# Design review: a minibinder against a Mycobacterium recombinase family protein

Target sequence, from a Mycobacterium recombinase family protein: MAQKQAASEPMQPLMFGYTRVSTDEQVNGYGLDAQRDTIDSQANRRGWTVEHFADEGVSGKAIGPQLQEVLQLLASGQGDGLVVAKLDRLSRSIVNASNIIESAQAQGWSLVILDLGVGASRGVV

Starting binder sequence, 85 residues: PKTVEELVDELEEALKKRKKEYDSGDFSLRSYRHLKEKLDKVAKKAEKEDYDFSYEEMKIIFLSIILLFDLKKALEERERRRRRQ

Structure prediction before any mutation:
């Protein structure tokens, strides 16, 4: 039985897709679905594997429990990046946004904000 | 005293100026410090007032944060190259 010695191709990047609605925005299915569809469309274009996480009834000024989980997974090297459809789905807090961006750089994962400009979204980090 | 909106306007002016410097390679430590100072003023006052940023204001803020990290990295690389010569 011959063992293949060829180098393995890199696996597709594992990206965590994050969606959020506040209490005032109310979960209506369309808002979260639209965010998810945008992320899935970009994932298909770029060849990403995506695991989706959603926070419902969470203010953009707080880091919701699902975003906390994603950040922990990324900090432990269990994914390649974080994807959000719009920048305000990530955070409406300057401090939290700064900390997230800093973590991406220090820990070496990608932060992708799709509506920041399709041509520039990959370089947000 | 200035409002959060006025501070964001000042931040946007700084962002435009320092982005131009960054893109042309004309940036310096002052580029970083000026943009950082303007962002910190917005952050402090907005937090104190629990200010609810508009979408356009959040765009200015995020672009400023991104440019600050780009400037920091570029300044560090420039210093590293100088020490090698």
């Amino acid at each position: 039985m011959a063992q293949k010695q060829a180098a393995s191709e890199p696996m597709q990047p594992l990206m965590f897709g994050y969606t959020r609605v506040s209490t005032d925005e109310q979960v209506n299915g369309y808002g979260l679905d639209a965010q998810r569809d945008t992320i899935d469309s970009q994932a298909n274009r770029r060849g990403w594997t995506v695991e989706h996480f959603a926070d419902e009834g969470v203010s953009g000024k707080a880091i919701g429990p699902q975003l906390q989980e994603v950040l922990q997974l990324l900090a432990s090297g269990q994914g390649d990046g974080l994807v959000v459809a719009k920048l305000d789905r990530l955070s409406r807090s300057i401090v939290n946004a700064s900390n997230i961006i800093e973590s991406a750089q220090a820990q070496g994962w990608s932060l992708v904000i799709l509506d920041l400009g399709v041509g520039a979204s990959r370089g947000v980090v | 005293p200035k409002t959060v909106e006025e501070l964001v306007d000042e931040l946007e002016e700084a962002l435009k100026k320092r982005k131009k410097e960054y893109d042309s390679g004309d940036f310096s430590l002052r580029s970083y410090r000026h943009l950082k100072e303007k962002l910190d003023k917005v952050a402090k006052k907005a937090e104190k007032e629990d200010y609810d940023f508009s979408y356009e204001e959040m765009k200015i803020i995020f672009l400023s944060i991104i440019l600050l990290f780009d400037l920091k990295k570029a300044l560090e690389e420039r210093e590293r190259r100088r020490r090698r010569q």

The site centered on the target's residues L87 through Q105. Its nonpolar surface included L87, I94, A97 and I101, all in helices, along with I113 from a strand and L116 from a loop. The target also presented charged and polar side chains, among them K61, D88, R92, E102, Q105 and D115.

The starting binder laid its third helix across this surface, with Y55 at one end of the contact, M58, I61, F62 and I65 along the middle, and F69 at the other end. L39 and A43, in its second helix, rested against the target's I94. The connecting loop, including D50 through F53, formed salt bridges and backbone hydrogen bonds with the target's K61 and R92.

All structures and changes in binding described here were computed, and none was confirmed by measurement. Each trial made one change to the working design, meaning the best design up to that point.

## The middle of the third helix

Trial 1 made the change F62M. Benchmarked against the starting design, the variant ranked lower for predicted binding. The binder's F62 had sat against the target's L87, S91, A97 and I113. Methionine still reached L87 and A97 but not S91 or I113, and the binder's Y55 also came away from L87. A slender, flexible chain probably filled this hydrophobic space less completely than a broad ring, and F62 was retained.

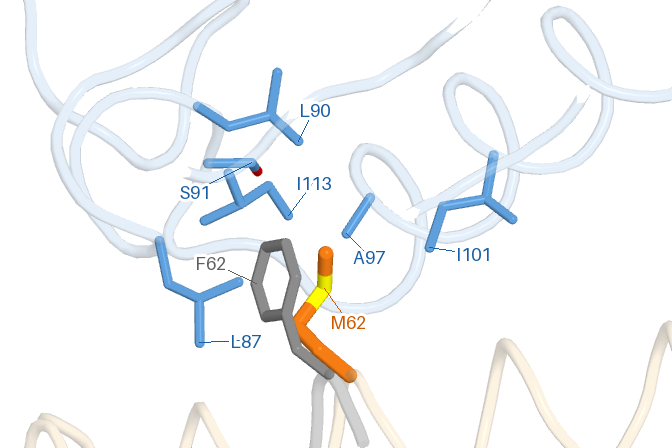
F62M, with the old side chain in gray, the new one in orange, and target residues L87, L90, S91, A97, I101 and I113 in blue. Here and below, any dashes link polar atoms that lie close in one sampled model; some don't hold up in repeat predictions, and the text doesn't count them.

Trial 2 tried F62L, and the computed outcome was a binder likely far looser than the working design. Where phenylalanine had spanned the target surface from L87 to I113, the leucine variant could not be placed reliably on the target, so there were no new contacts to compare. Together with the methionine result, this suggested that hydrophobicity alone was insufficient at position 62 and that the ring's reach and shape mattered. The change was dropped.

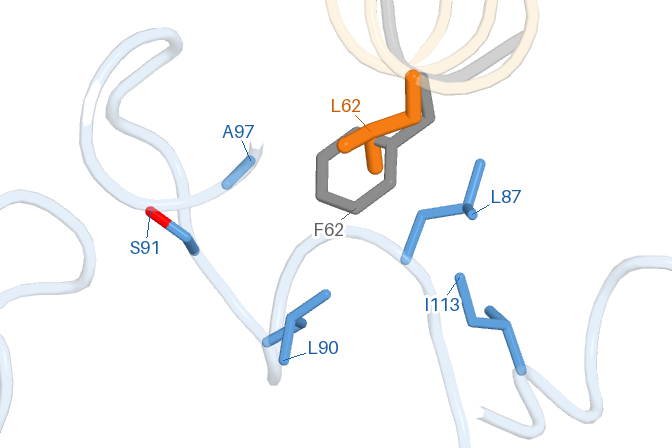
F62L, shown with target residues L87, L90, S91, A97 and I113.

## The first helix and the edge of the site

Trial 3 introduced L15Y in the binder's first helix, and binding was expected to be stronger than the working design's. Neither leucine nor tyrosine made a steady contact with the target, so the contacts did not explain the gain. An effect on how the binder's own helices fitted together was possible but not established. L15Y was carried forward into the working design.

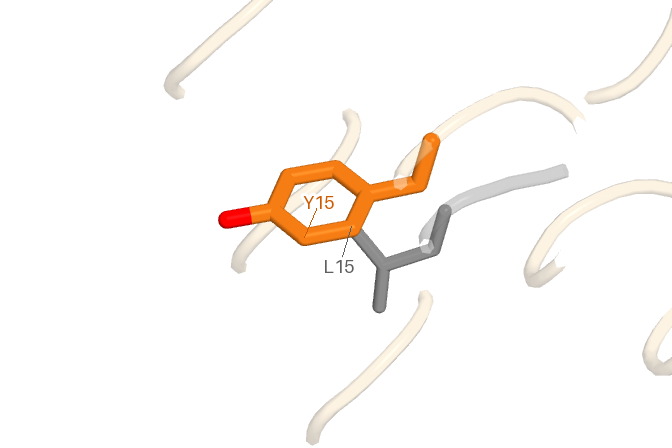
L15Y, with no target residue close enough to be drawn.

Trial 4 made K73E, farther along the third helix than F69, and modelling estimated that it diminished binding. The lysine had only grazed the target's Q105, and the glutamate had no consistent target contact. So faint a contact offered little explanation. The charge reversal may have been unfavorable near a target helix that carried the acidic E102, and K73 stayed.

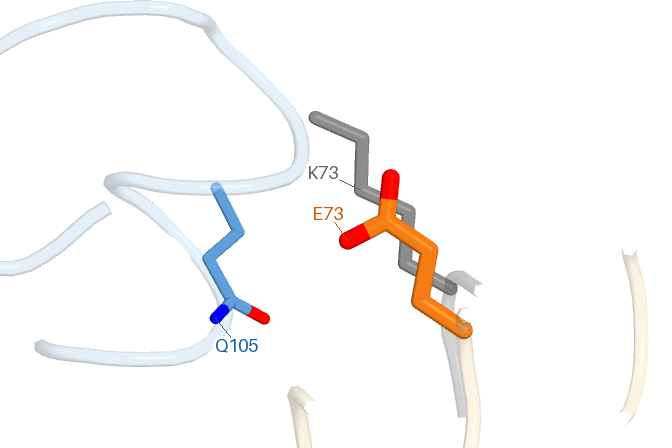
K73E, shown with the target's Q105.

## The start of the third helix and the adjoining loop

In trial 5, Y55H was classed by prediction as affinity-lowering. In the working design, the binder's Y55 lay against the target's L87 and D115 and formed a hydrogen bond with D115. Histidine kept that bond but packed against the target's K86 instead. The smaller, more polar ring apparently satisfied the aspartate without also covering the nonpolar L87, and tyrosine was kept.

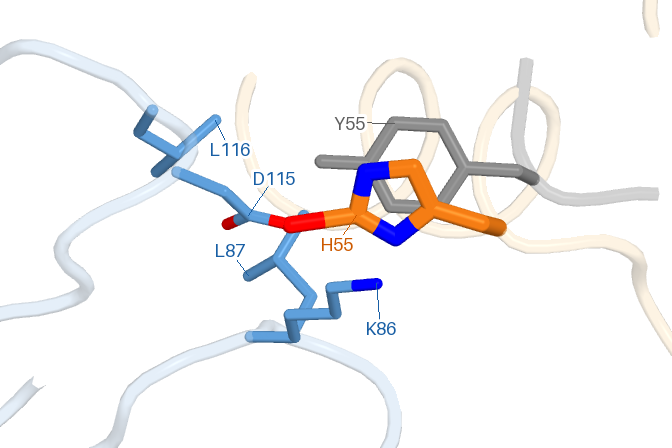
Y55H, shown with target residues K86, L87, D115 and L116.

Trial 6 made I61V, which as a variant of the working design was predicted to be about an equally effective binder. Valine, also branched but one carbon smaller, maintained this third-helix position's contact with the target's I94. The binder's L39 lost its own contact with I94 at no evident cost. Position 61 seemed to tolerate a small trim, but with no gain the change was not adopted.

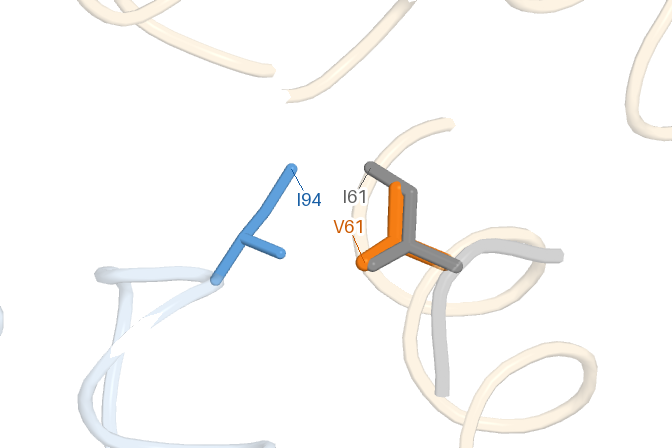
I61V, shown with the target's I94.

Trial 7 placed Y51P in the binder's loop. Set against the working design, it ranked about equally for predicted binding. Tyrosine and proline each only brushed the target's K61, and the binder's L39 again parted from the target's I94. Since proline removes the aromatic ring and restricts the backbone, the result suggested that the interface asked little of this side chain. The working design kept Y51.

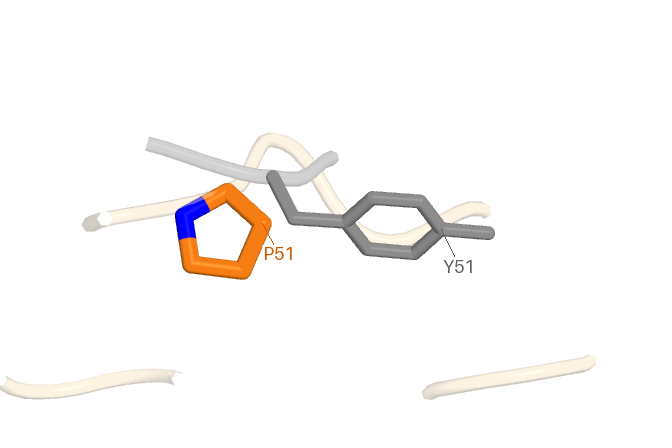
Y51P, with no target residue near enough to appear.

## Along the target helix from I94 to Q105

Trial 8 tried F69L, and the prediction was a binder likely looser than the working design. Leucine met the same target residues as phenylalanine had: I101, E102 and Q105. Contacts were even added elsewhere, with the binder's Y55 hydrogen bonding to the backbone of the target's D115, F62 reaching the target's I101, and I65 reaching its A97. The contacts therefore did not account for the decline, though a flat ring may have fitted the helix surface better than a branched chain. F69 was retained.

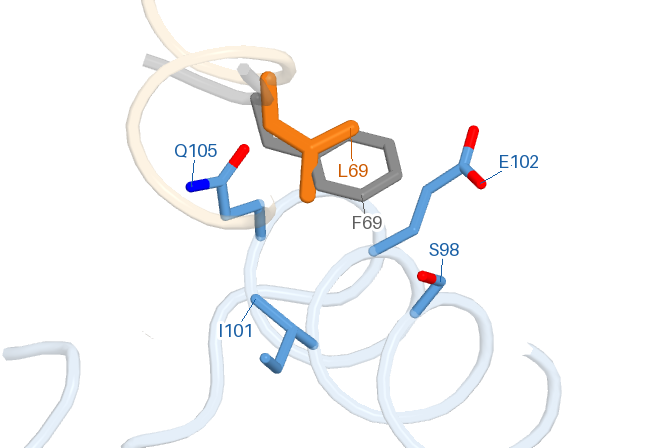
F69L, shown with target residues S98, I101, E102 and Q105.

For L39V in trial 9, binding was expected to be roughly on par with the working design's. Leucine had reached from the binder's second helix to press against the target's I94, whereas the shorter valine scarcely met it. This agreed with trials 6 and 7, where the same contact disappeared without a clear penalty, and suggested that it was dispensable. The change was not carried forward.

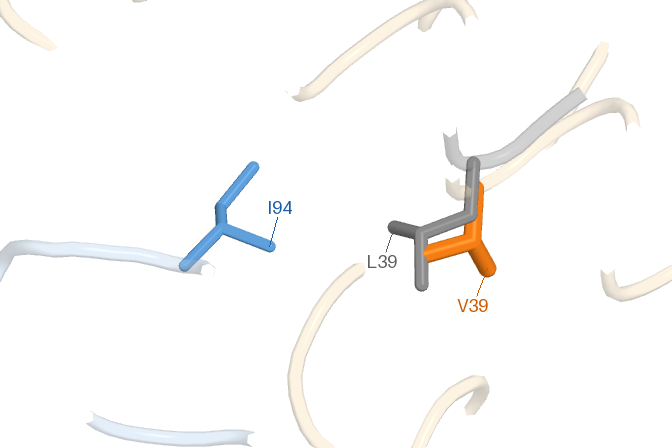
L39V, shown with the target's I94.

Trial 10 made F69H, which modelling estimated left binding about unchanged. Histidine preserved the packing against the target's I101 and E102 but gave up Q105. Leucine had kept Q105 and still fared worse, so a flat aromatic shape seemed to matter more than that particular contact. A polar ring was also plausible on a patch that was itself partly polar. The working design kept F69.

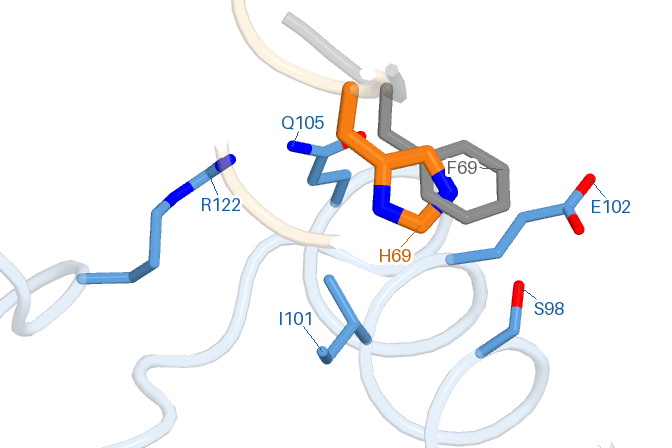
F69H, shown with target residues S98, I101, E102, Q105 and R122.

## Around the target's I94, R92 and D115

In trial 11, A43M was classed by prediction as strongly affinity-lowering. Both alanine and methionine, on the binder's second helix, touched the target's I94, but the surrounding interface suffered. The binder's L39 left I94, its D50 lost the salt bridge to the target's K61, and its F53 lost the backbone hydrogen bond to the target's R92. The longer side chain probably acted as a wedge in a tight space, disturbing the loop's polar contacts. A43 stayed.

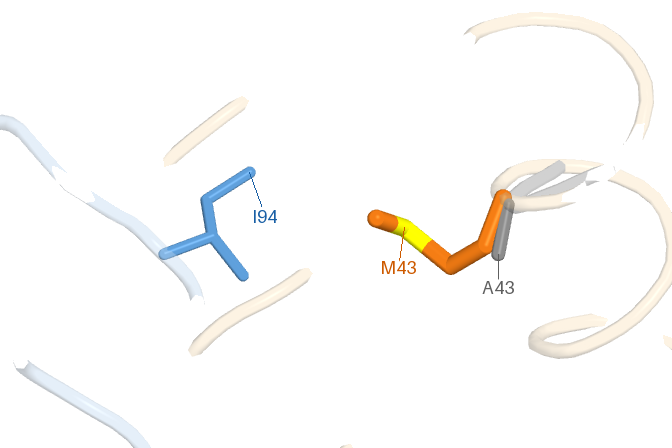
A43M, with the old binder laid onto the new pose and the target's I94 drawn.

Trial 12 made Y55F, and this variant of the working design was predicted to be a far weaker binder. Removing the hydroxyl abolished the hydrogen bond to the target's D115. The ring still lay against D115 but no longer against the target's L87. Histidine had also lost L87, yet it had kept the bond and suffered less, which pointed to the hydrogen bond as an important contribution. A nonpolar ring beside a carboxylate can displace water while offering no partner in return. The change was discarded.

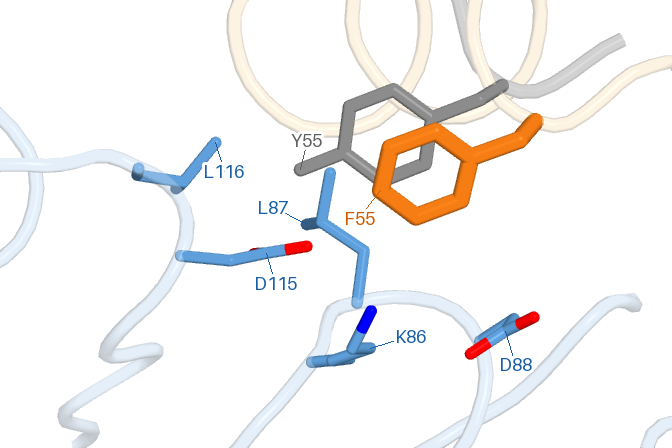
Y55F, shown with target residues K86, L87, D88, D115 and L116.

Trial 13 introduced M58D in the third helix. Compared with the working design, it ranked far lower for predicted binding. Methionine had contacted the target's L87 and R92; aspartate kept only L87, and the binder shifted on the target. The binder's Y55 lost L87 and its hydrogen bond to D115, settling against the target's L116, while F62 left the target's A97 and picked up I101 and L116. A short, charged side chain was probably ill suited to a place beside the target's nonpolar L87 and acidic D88. The change was rejected.

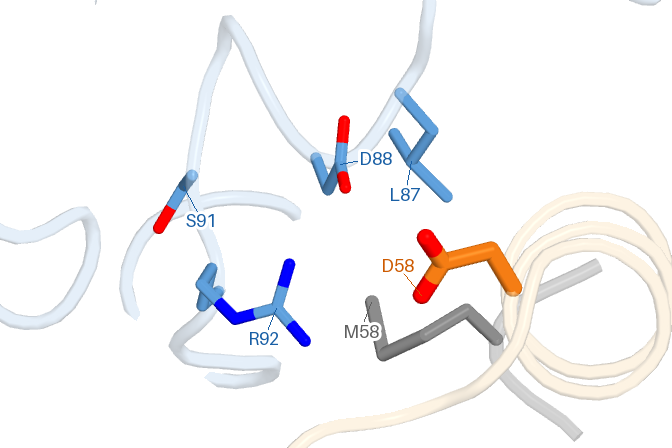
M58D, shown with target residues L87, D88, S91 and R92.

Trial 14 tried A43K, and the modelled outcome was a binder likely looser than the working design. Lysine touched the target's I94, as alanine had, and the binder's L39 lost its contact there. The loop's polar contacts survived this time, which may explain why the penalty was smaller than with methionine. Because losing the L39 contact had been harmless before, crowding at position 43 seemed the likelier cause. Alanine was again retained.

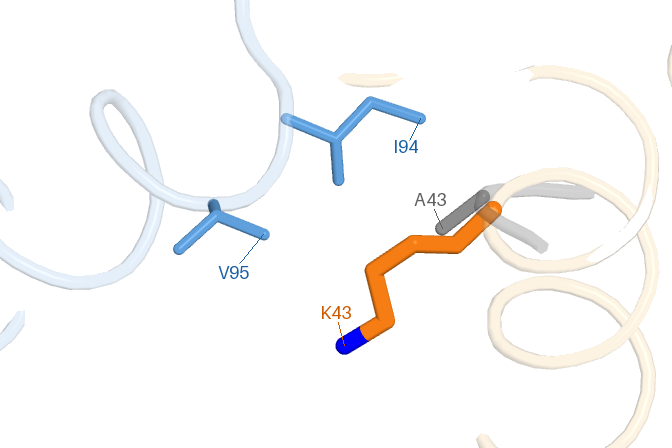
A43K, shown with target residues I94 and V95.

## The contact face of the third helix

For I66V in trial 15, binding was expected to be weaker than the working design's. Isoleucine had only skimmed the target's I101, whereas valine packed against it, as did the binder's F62. At opposite ends of the contact face, however, the binder's Y55 lost the target's L87 and F69 lost Q105. The smaller residue may have let the middle of the helix settle closer at the expense of the overall fit. I66 was kept.

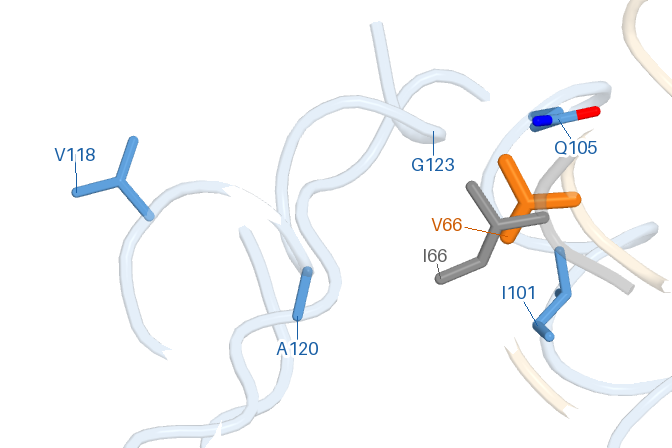
I66V, shown with target residues I101, Q105, V118, A120 and G123.

Trial 16 made M58W, and modelling estimated that it boosted binding. Tryptophan kept methionine's contacts with the target's L87 and R92, extended over D88, S91, S93, I94 and A97, and formed a hydrogen bond to the backbone of S91. Elsewhere, the binder's F62 gained the target's I101 and I65 gained I94, while L39 lost I94 and F69 lost Q105.

An indole offers a broad nonpolar face together with an NH donor, which probably suited this mixture of hydrophobic side chains and available backbone. That reading also fitted the poor showing of aspartate, which offered neither. M58W joined L15Y in the working design.

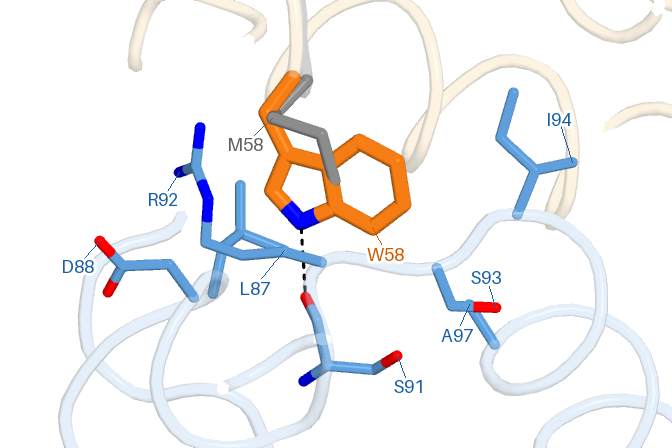
M58W, shown with target residues L87, D88, S91, R92, S93, I94 and A97.

In trial 17, F69M was classed by prediction as affinity-lowering. With W58 present, the binder's F69 lay against the target's S98, I101 and E102. Methionine kept I101 and E102 but lost S98, and the binder's I66 came away from the target's V124. The binder regained L39's contact with I94 and a backbone hydrogen bond from Y51 to the target's K61, evidently without making up the difference. As with leucine and histidine, the result was consistent with a preference for a ring at position 69, and F69 stayed.

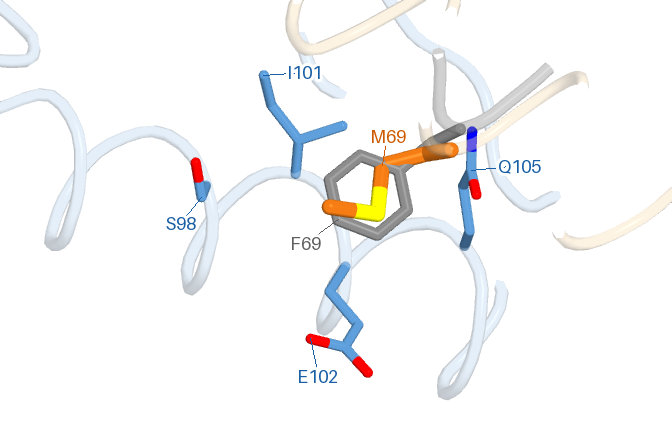
F69M, shown with target residues S98, I101, E102 and Q105.

## The whole interface

The best design overall carried L15Y and M58W. It ranked far above the starting design for predicted binding, and its interface was modelled with confidence.

Final binder sequence: PKTVEELVDELEEAYKKRKKEYDSGDFSLRSYRHLKEKLDKVAKKAEKEDYDFSYEEWKIIFLSIILLFDLKKALEERERRRRRQ

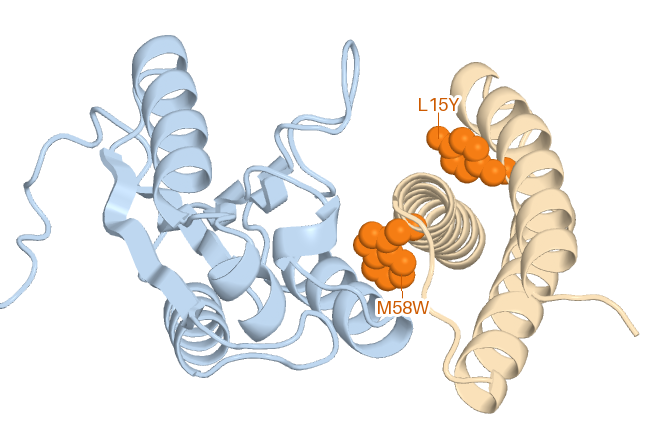
The whole final complex, with the target in pale blue, the binder in pale orange, and the side chains changed by L15Y and M58W as orange spheres.

Against this target, the predictions favored a binder helix with aromatic residues at 55, 58, 62 and 69. Position 55 did best with tyrosine, which could both cover the target's L87 and hydrogen bond to D115. Position 58 favored tryptophan, spread across the target from L87 to A97 and bonded to the backbone of S91. Position 62 favored phenylalanine, among the target's L87, L90, A97, I101 and I113. Position 69 favored a flat ring, either phenylalanine or histidine, although histidine was tested only before W58 was added.

In support, the favored design had isoleucines at 61, 65 and 66, and a loop in which D50 and D52 paired with the target's K61 and R92 while F53 made a backbone hydrogen bond to R92. The predictions also preferred a small residue at binder position 43, facing the target's I94, and tyrosine at 15, for reasons the contacts did not reveal. L39V, Y51P and I61V were each tolerated singly.

The changes to avoid, on these predictions, were nonaromatic replacements at 62 or 69, loss of the hydrogen-bonding group at 55, aspartate at 58, long side chains at 43, a trim to valine at 66, and a charge reversal at 73.